Reshaping a minibinder against a sterol carrier family protein

The starting design is a 65-residue minibinder with two helices joined by a loop. It sits against a sterol carrier family protein from Changpingibacter yushuensis, possibly just one domain of it. All structures and binding effects here come from computation rather than measurement.

Target: MARRIDTTDGMRLLALAHHSGVDSLSKADMKMAGRFALEEIAERHPGHSVEVRVPFCGAVQIGEGPAHRRGTPPNVVEMALTTWLGLCIGTRRWEEAQVTGSVDASGIRADLAEFLPLFSEATLNRW

Starting binder: MSLEEELYERFRDEWRNYPNRKNLDTNFKDRDEQYKFFDKWEDEFERALRRYRRRRRRRRRRRRQ

Backbone model:
Amino acid sequence: MARRIDTTDGMRLLALAHHSGVDSLSKADMKMAGRFALEEIAERHPGHSVEVRVPFCGAVQIGEGPAHRRGTPPNVVEMALTTWLGLCIGTRRWEEAQVTGSVDASGIRADLAEFLPLFSEATLNRW
Amino acid sequence: MSLEEELYERFRDEWRNYPNRKNLDTNFKDRDEQYKFFDKWEDEFERALRRYRRRRRRRRRRRRQ
């Protein structure tokens, strides 16, 4: 699927979230940043191994491996928008989010540890 | 089950059964269609909660009088 969120717009919002906290963003800005990050992870890691779901924000399929059939995907990761943003910019750790129940992971390969964070502190500081 | 949970389960069911499920990537033909679907459901979800909360406040006031 083609990108919809401009890179400059998305990165500026992610950098703001990193510097001032995810909760400093408006709901609309969180949603734009979250959509940009979903588009980014899908571009970096193409495939159909795992579906990442962020309710009301978006969903993507990512990762090399066995494709699932149309319908219910075998590996699903679901989380709130604020959790998704935190994981993407490195203010939340994947393992901590799993333990606290912030992520709902279903399936033997429903693990995003190798893909996160999407943006390093060095990258975010340049925006 | 709370009203919020019931509304959220209806959202998940409607997403799962979305009629254009020919795209293996997310059940949508493109990101514009996906974002419209999620924006619409967010609006419907919030409106339903506001209506419910208003009805509860009116019933509480009548019982106090």
């Amino acid at each position: 699927m083609a990108r919809r969120i401009d890179t400059t717009d998305g990165m500026r919002l992610l950098a703001l979230a990193h510097h001032s906290g995810v909760d400093s963003l408006s709901k609309a800005d969180m949603k734009m940043a979250g959509r940009f990050a979903l588009e980014e992870i899908a571009e970096r890691h193409p495939g159909h191994s795992v579906e990442v779901r962020v309710p009301f924000c978006g969903a993507v399929q990512i990762g090399e491996g066995p494709a699932h059939r149309r319908g219910t995907p075998p590996n699903v990761v679901e989380m709130a928008l604020t959790t998704w943003l935190g994981l993407c910019i490195g203010t939340r750790r994947w393992e901590e989010a799993q333990v606290t129940g912030s992520v709902d992971a279903s399936g033997i390969r429903a693990d995003l540890a190798e893909f996160l964070p999407l943006f390093s502190e060095a990258t975010l500081n340049r925006w | 089950m709370s009203l919020e949970e019931e509304l959220y389960e209806r959202f998940r069911d409607e997403w799962r059964n979305y009629p254009n499920r020919k795209n293996l990537d997310t059940n949508f033909k493109d990101r514009d269609e996906q974002y419209k679907f999620f924006d619409k459901w967010e609006d419907e979800f919030e409106r339903a909660l506001r209506r419910y909360r208003r009805r509860r406040r009116r019933r509480r006031r009548r019982r106090r009088q």

The binder's first helix lays Tyr8 on target Pro55 and Trp15 on target Arg53, while Arg12 pairs with target Glu78. In the second helix, Phe38, Trp41 and Phe45 gather around target Phe56, and Asp32, Asp39 and Glu42 form salt bridges with basic target side chains. Residues belong to the binder unless marked as the target's.

Trial 1. Do D30G and E42Y together make a stronger binder, a weaker one, or no change?

Result: A stronger binder is predicted, and both mutations carry forward. Position 30 gives up a faint touch on target Met1. Tyr42 stays on target Phe56 but loses the glutamate's salt bridges to target Lys27 and Lys31. The binder shifts, letting Trp15 hydrogen-bond and Arg21 form a salt bridge to target Glu51. These new links may outweigh the losses, though neither mutation can be credited alone.

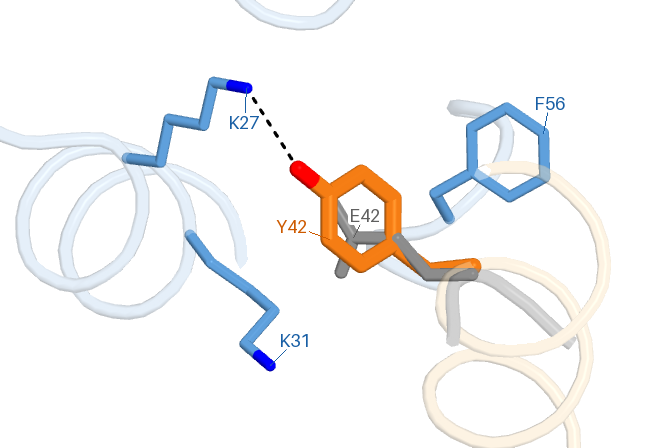
E42Y near target Lys27, Lys31 and Phe56, with the old side chain gray, the new one orange and target residues blue. Throughout, dashed lines are the polar contacts of just the one model drawn; the description keeps to bonds found in a majority of the models.

Trial 2. Do W15F and K22Y reduce affinity for the target?

Result: Yes, predicted affinity decreases. Phe15 still lies on target Arg53, but lacks the indole NH that can donate a hydrogen bond to target Glu51. In the loop, Tyr22 trades contact with target Gln61 for a backbone hydrogen bond to target Arg53. The binder moves and Arg21 also leaves target Glu51, plausibly adding to the cost.

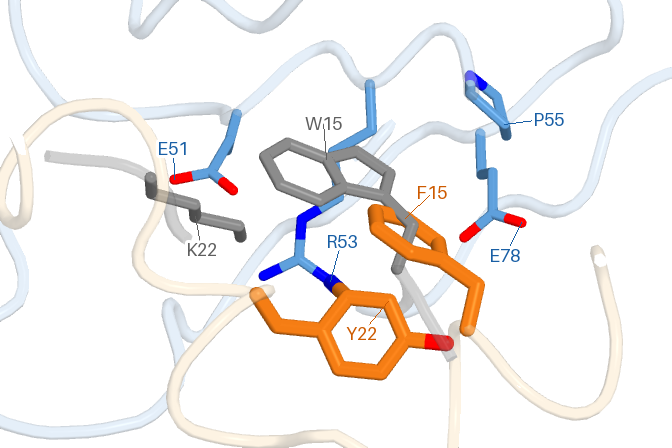
W15F and K22Y near target Glu51, Arg53, Pro55 and Glu78, with the old binder laid onto the new pose.

Trial 3. Do F28A, D39V and E46R improve recognition of the target?

Result: No, predicted recognition worsens sharply, and the variant has no reliable placement. Before, Phe28 rested on target Arg4, Asp39 paired with target Lys31 and Arg35, and Glu46 grazed target Lys27. Removing a ring and two acids, and adding a positive charge, probably suits this basic surface poorly.

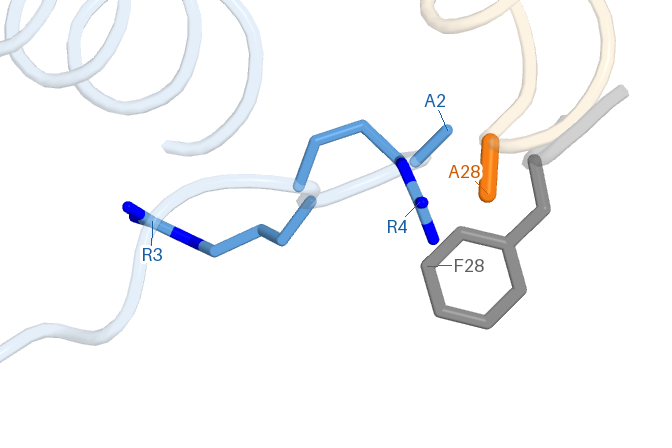
F28A near target Ala2, Arg3 and Arg4, with the variant laid onto the earlier pose.

Trial 4. Is N20Y likely to hurt the interaction?

Result: Yes, it is predicted to hurt. Neither side chain at this loop position makes lasting contact, so the cause seems indirect. The binder shifts, taking Tyr8 and Phe11 off target Pro55 and breaking Trp15's bond to target Glu51.

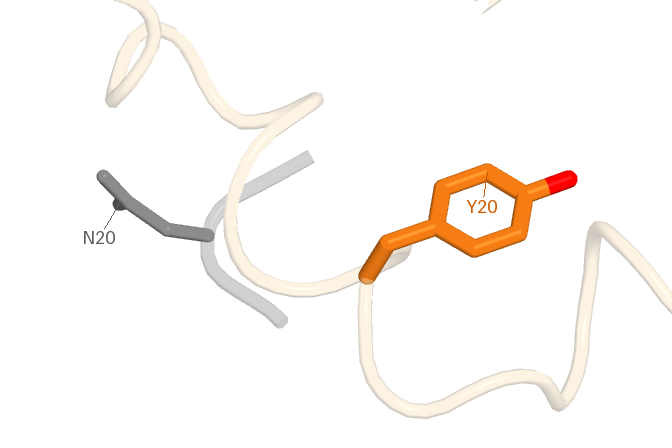
N20Y, with the old binder laid onto the new pose and no target residue close enough to draw.

Trial 5. Which binds more strongly, a variant with K22Y, Q34F and F38A, or the best design so far?

Result: The best design so far, by a wide predicted margin. Phe38 covers the target from Pro55 to Gly58, whereas alanine reaches only target Phe56. Phe34 keeps its place but cannot make glutamine's hydrogen bond to the backbone of target Ala59, and Tyr22 loses target Gln61. Any of these losses could contribute.

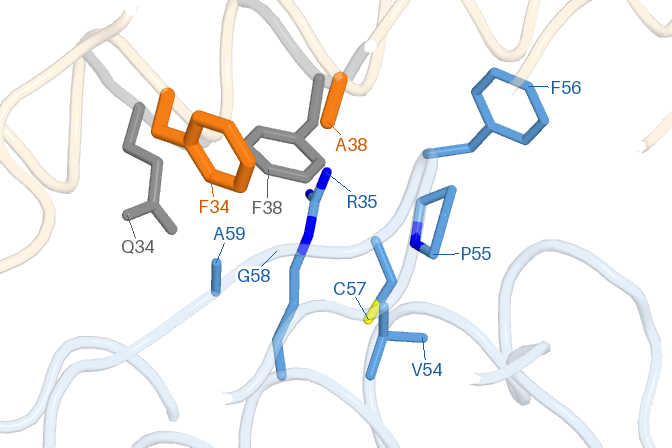
F38A and Q34F near target Arg35 and the stretch from Val54 to Ala59.

Trial 6. Are R21L, N23S and D25E an upgrade for binding?

Result: No, they are a predicted downgrade. Ser23 gains a hydrogen bond to target Gln61, and Glu25 keeps the aspartate's bond to that residue's backbone. But uncharged Leu21 cannot pair with target Glu51, and Trp15 lets go of it too as the binder shifts, which may outweigh the gain.

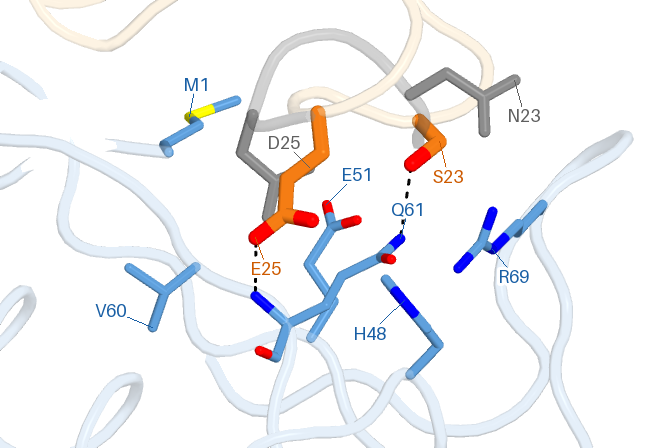
D25E and N23S near target Met1, His48, Val60 and Gln61, with the old binder laid onto the new pose.

Trial 7. Do R12Y and R31H strengthen binding, weaken it, or leave it unchanged?

Result: Predicted binding is much weaker, with no trustworthy pose. Arg12 had paired with target Glu78, while Arg31 lay against target Arg4 and hydrogen-bonded to the backbone of target Ala59. Tyrosine lacks the charge and histidine the reach, so both helices may lose a hold.

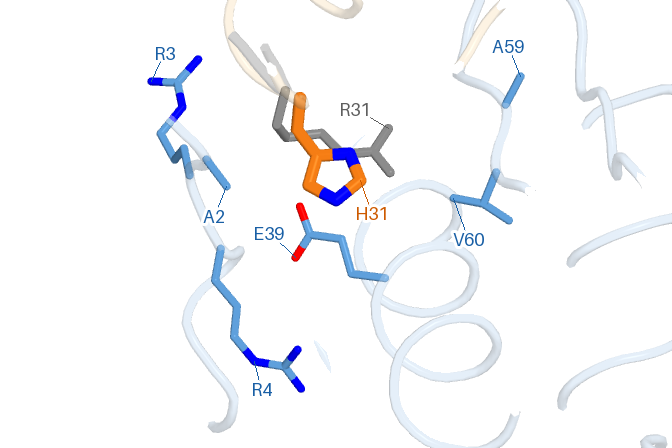
R31H near target Arg4, Glu39, Ala59 and Val60.

Trial 8. Do Y8F, R12Y and K22F lower affinity?

Result: Yes, computed affinity falls steeply. Phe8 keeps target Phe56 but loses target Pro55, and Phe22 loses target Gln61. Tyr12 touches target Pro55 and hydrogen-bonds to target Glu78, perhaps a poor substitute for a salt bridge. Both links to target Glu51 also disappear.

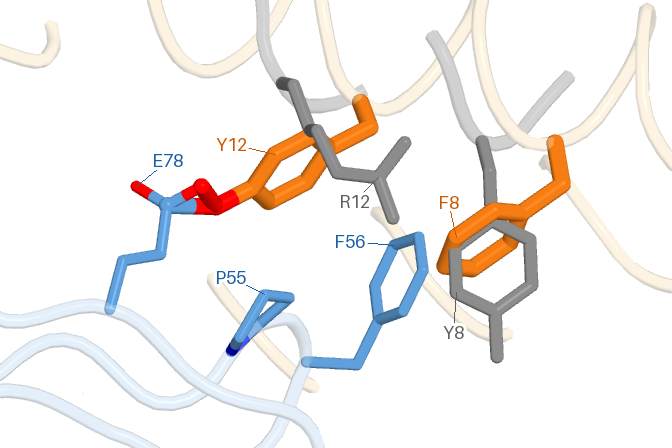
R12Y and Y8F near target Pro55, Phe56 and Glu78, with the old binder laid onto the new pose.

Trial 9. Do Y42G, F45Y and R64Y give better recognition?

Result: Yes, predicted recognition improves, and this becomes the best design so far. Gly42 only brushes target Phe56, Tyr45 keeps a ring against it, and position 64 stays clear of the target. Phe11 now reaches target Phe56, and Glu46 pairs with target Lys27. The responsible mutation is unclear, but a large side chain at 42 appears dispensable.

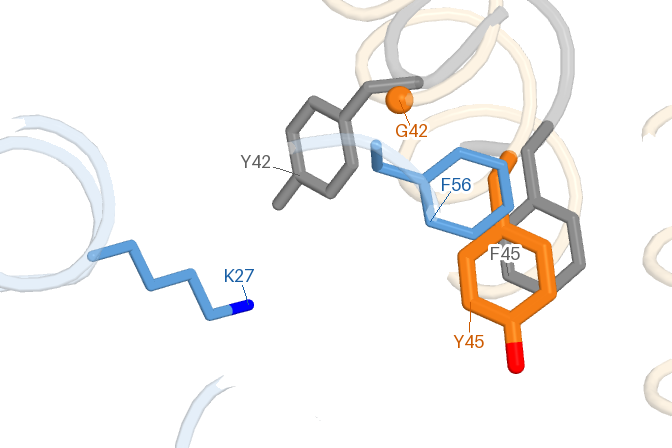
Y42G and F45Y near target Lys27 and Phe56.

Trial 10. Would F11Y harm the interaction?

Result: No, it is predicted to help, and it is kept. Adding a hydroxyl in the first helix ends this ring's steady contact with target Pro55 and Phe56. Lys22 gains a backbone hydrogen bond to target His48, while Arg12 comes near the like-charged target Arg53. These contacts do not clearly explain the gain.

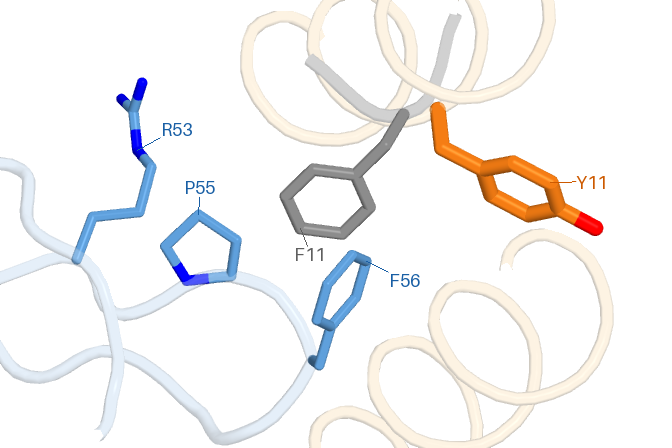
F11Y near target Arg53, Pro55 and Phe56.

Trial 11. How does a variant with Y8F, W15F and R16M rank against the best design so far?

Result: Its predicted binding is far weaker. Phe8 preserves the tyrosine's contacts, and Met16 finds a new one with target Arg53. Phe15, however, loses all of tryptophan's hold on target Glu51, Arg53 and Ala59, and Lys22 detaches as the binder shifts. The tryptophan is a plausible suspect, though it is not changed alone.

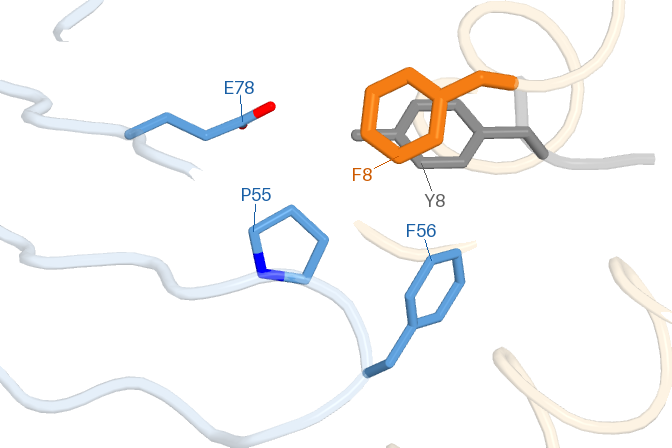
Y8F near target Pro55, Phe56 and Glu78.

Trial 12. Do Y8F and P19F amount to an upgrade?

Result: No, they are a large predicted downgrade. Phe19 reaches target Ala59, where proline had no steady contact, but Phe8 leaves target Pro55 and Trp15 loses target Glu51 and Ala59. Proline restricts the backbone, so replacing it may unsettle the loop.

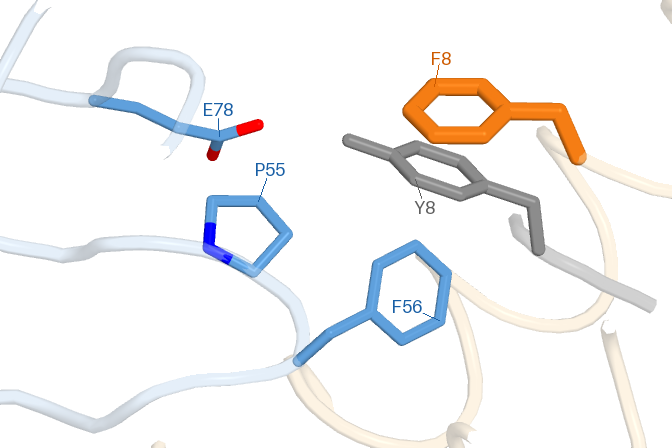
Y8F beside target Pro55, Phe56 and Glu78.

Trial 13. Does Q65R make binding stronger, weaker or no different?

Result: Essentially no change is predicted, and the mutation is not kept. Neither glutamine nor arginine engages the target from the binder's last position.

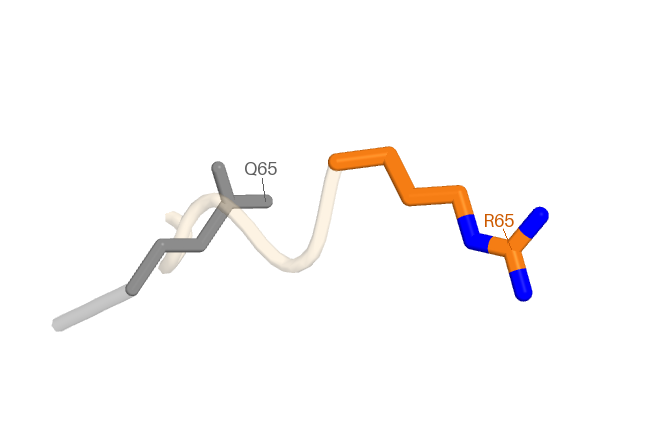
Q65R, with the old binder laid onto the new pose and no target residue near enough to show.

Trial 14. Do P19F and K36R cost affinity?

Result: Yes, modelled affinity drops. Position 36 stays out of contact, while Phe19 settles on target Arg53 and Ala59. The binder shifts, Tyr8 leaves target Pro55, and Arg12 loses its salt bridge to target Glu78. Again, the new ring seems to come at the expense of established contacts.

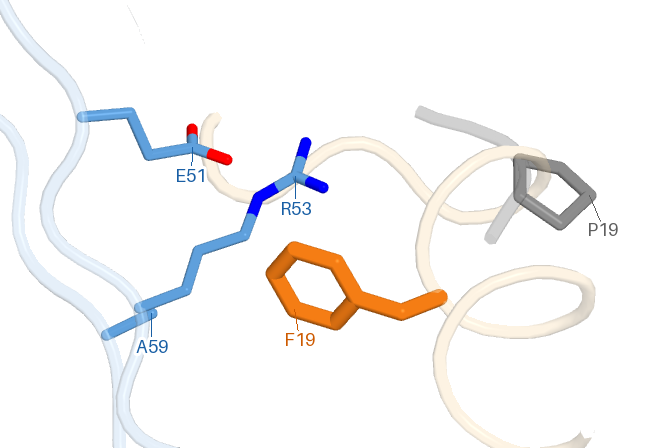
P19F near target Glu51, Arg53 and Ala59, with the old binder laid onto the new pose.

Trial 15. Do R21M and R31K sharpen recognition?

Result: No, predicted recognition is much worse. Met21 lies on target Arg53 and makes a backbone hydrogen bond with it, but gives up the salt bridge to target Glu51. Lys31 keeps the bond to target Ala59 yet loses target Arg4, perhaps because it lacks arginine's flat, stackable tip.

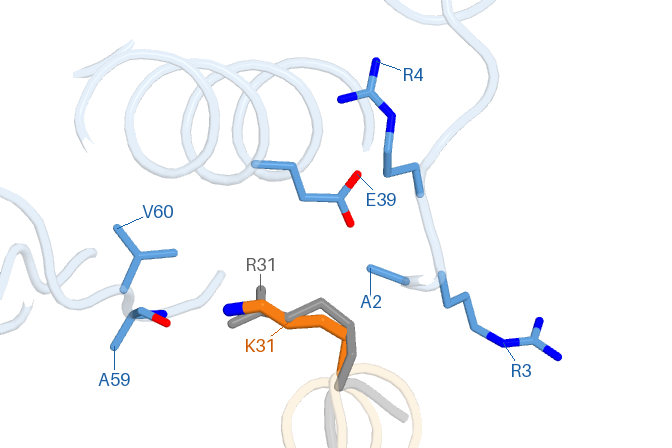
R31K near target Arg4, Glu39, Ala59 and Val60.

Trial 16. Is F38V likely to damage the interaction?

Result: Yes, the predicted damage is severe. Phe38 spans the target from Pro55 to Ala59, but valine reaches only target Phe56 and Cys57, and the binder shifts. This lone mutation agrees with the earlier alanine variant: the shallow coverage of a small side chain seems insufficient here.

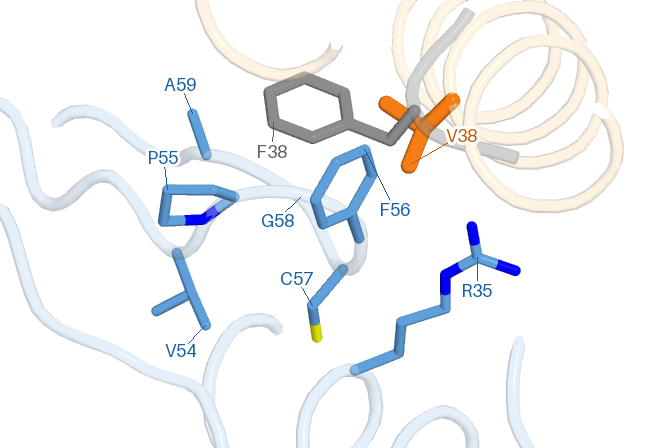
F38V near target Arg35 and the stretch from Val54 to Ala59.

Trial 17. Which binds more tightly, T26G or the best design so far?

Result: The best design so far is predicted to bind far more tightly. Threonine and glycine both just skim target Ala2, so direct contact explains little. Lys22 loses target His48 and Gln61, and Asp25 loses target Val60, suggesting that flexible glycine disturbs the loop.

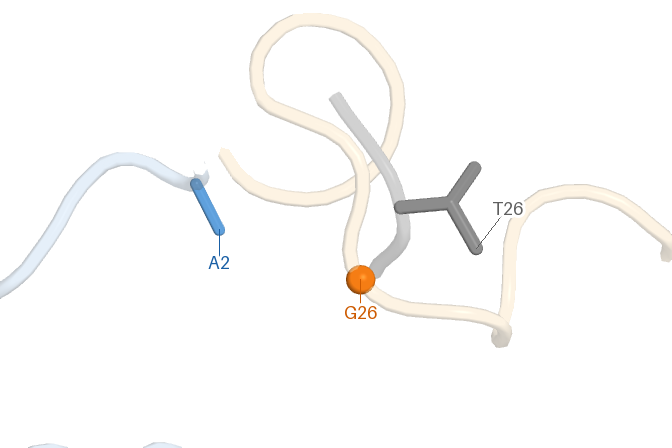
T26G near target Ala2.

The overall best is the design from trial 10, carrying F11Y, D30G, E42G, F45Y and R64Y. It is predicted to bind far better than the start, with a confidently modelled interface.

Final binder: MSLEEELYERYRDEWRNYPNRKNLDTNFKGRDEQYKFFDKWGDEYERALRRYRRRRRRRRRRRYQ

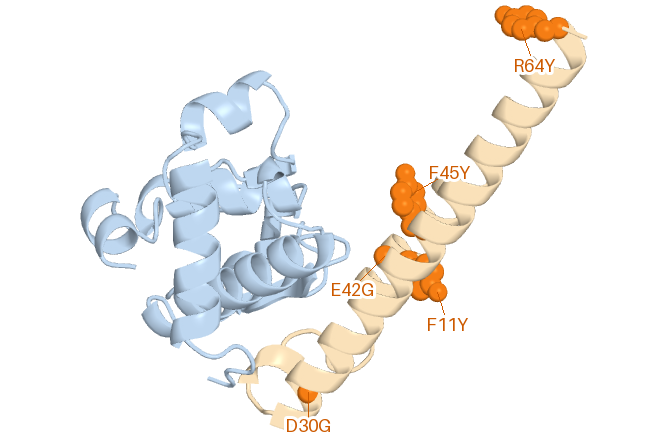
The final complex, with the target pale blue, the binder pale orange and side chains that differ from the start as orange spheres.

For this target, the predictions favor aromatic cover over its Pro55 to Ala59 stretch. Phe38 has the clearest support, with Tyr8, Trp41 and Tyr45 alongside. Position 11 does better as tyrosine than phenylalanine, and position 42 can be glycine.

Around that core, they favor matched polar partners: Trp15 and Arg21 for target Glu51, Arg12 for target Glu78 and Asp104, and Arg31 and Gln34 for the backbone of target Ala59. On the target's basic surface, Phe28 and Asp32 meet its Arg4, and Asp39 meets its Lys31 and Arg35. These roles are less certain, since they rest on modelled contacts and, at most, grouped mutations.

The predictions argue against shrinking Phe38, trading the interface arginines for neutral side chains, adding aromatic rings at loop positions 19, 20 or 22, and putting glycine at 26. Even a loop residue with little target contact may help hold its neighbors in place.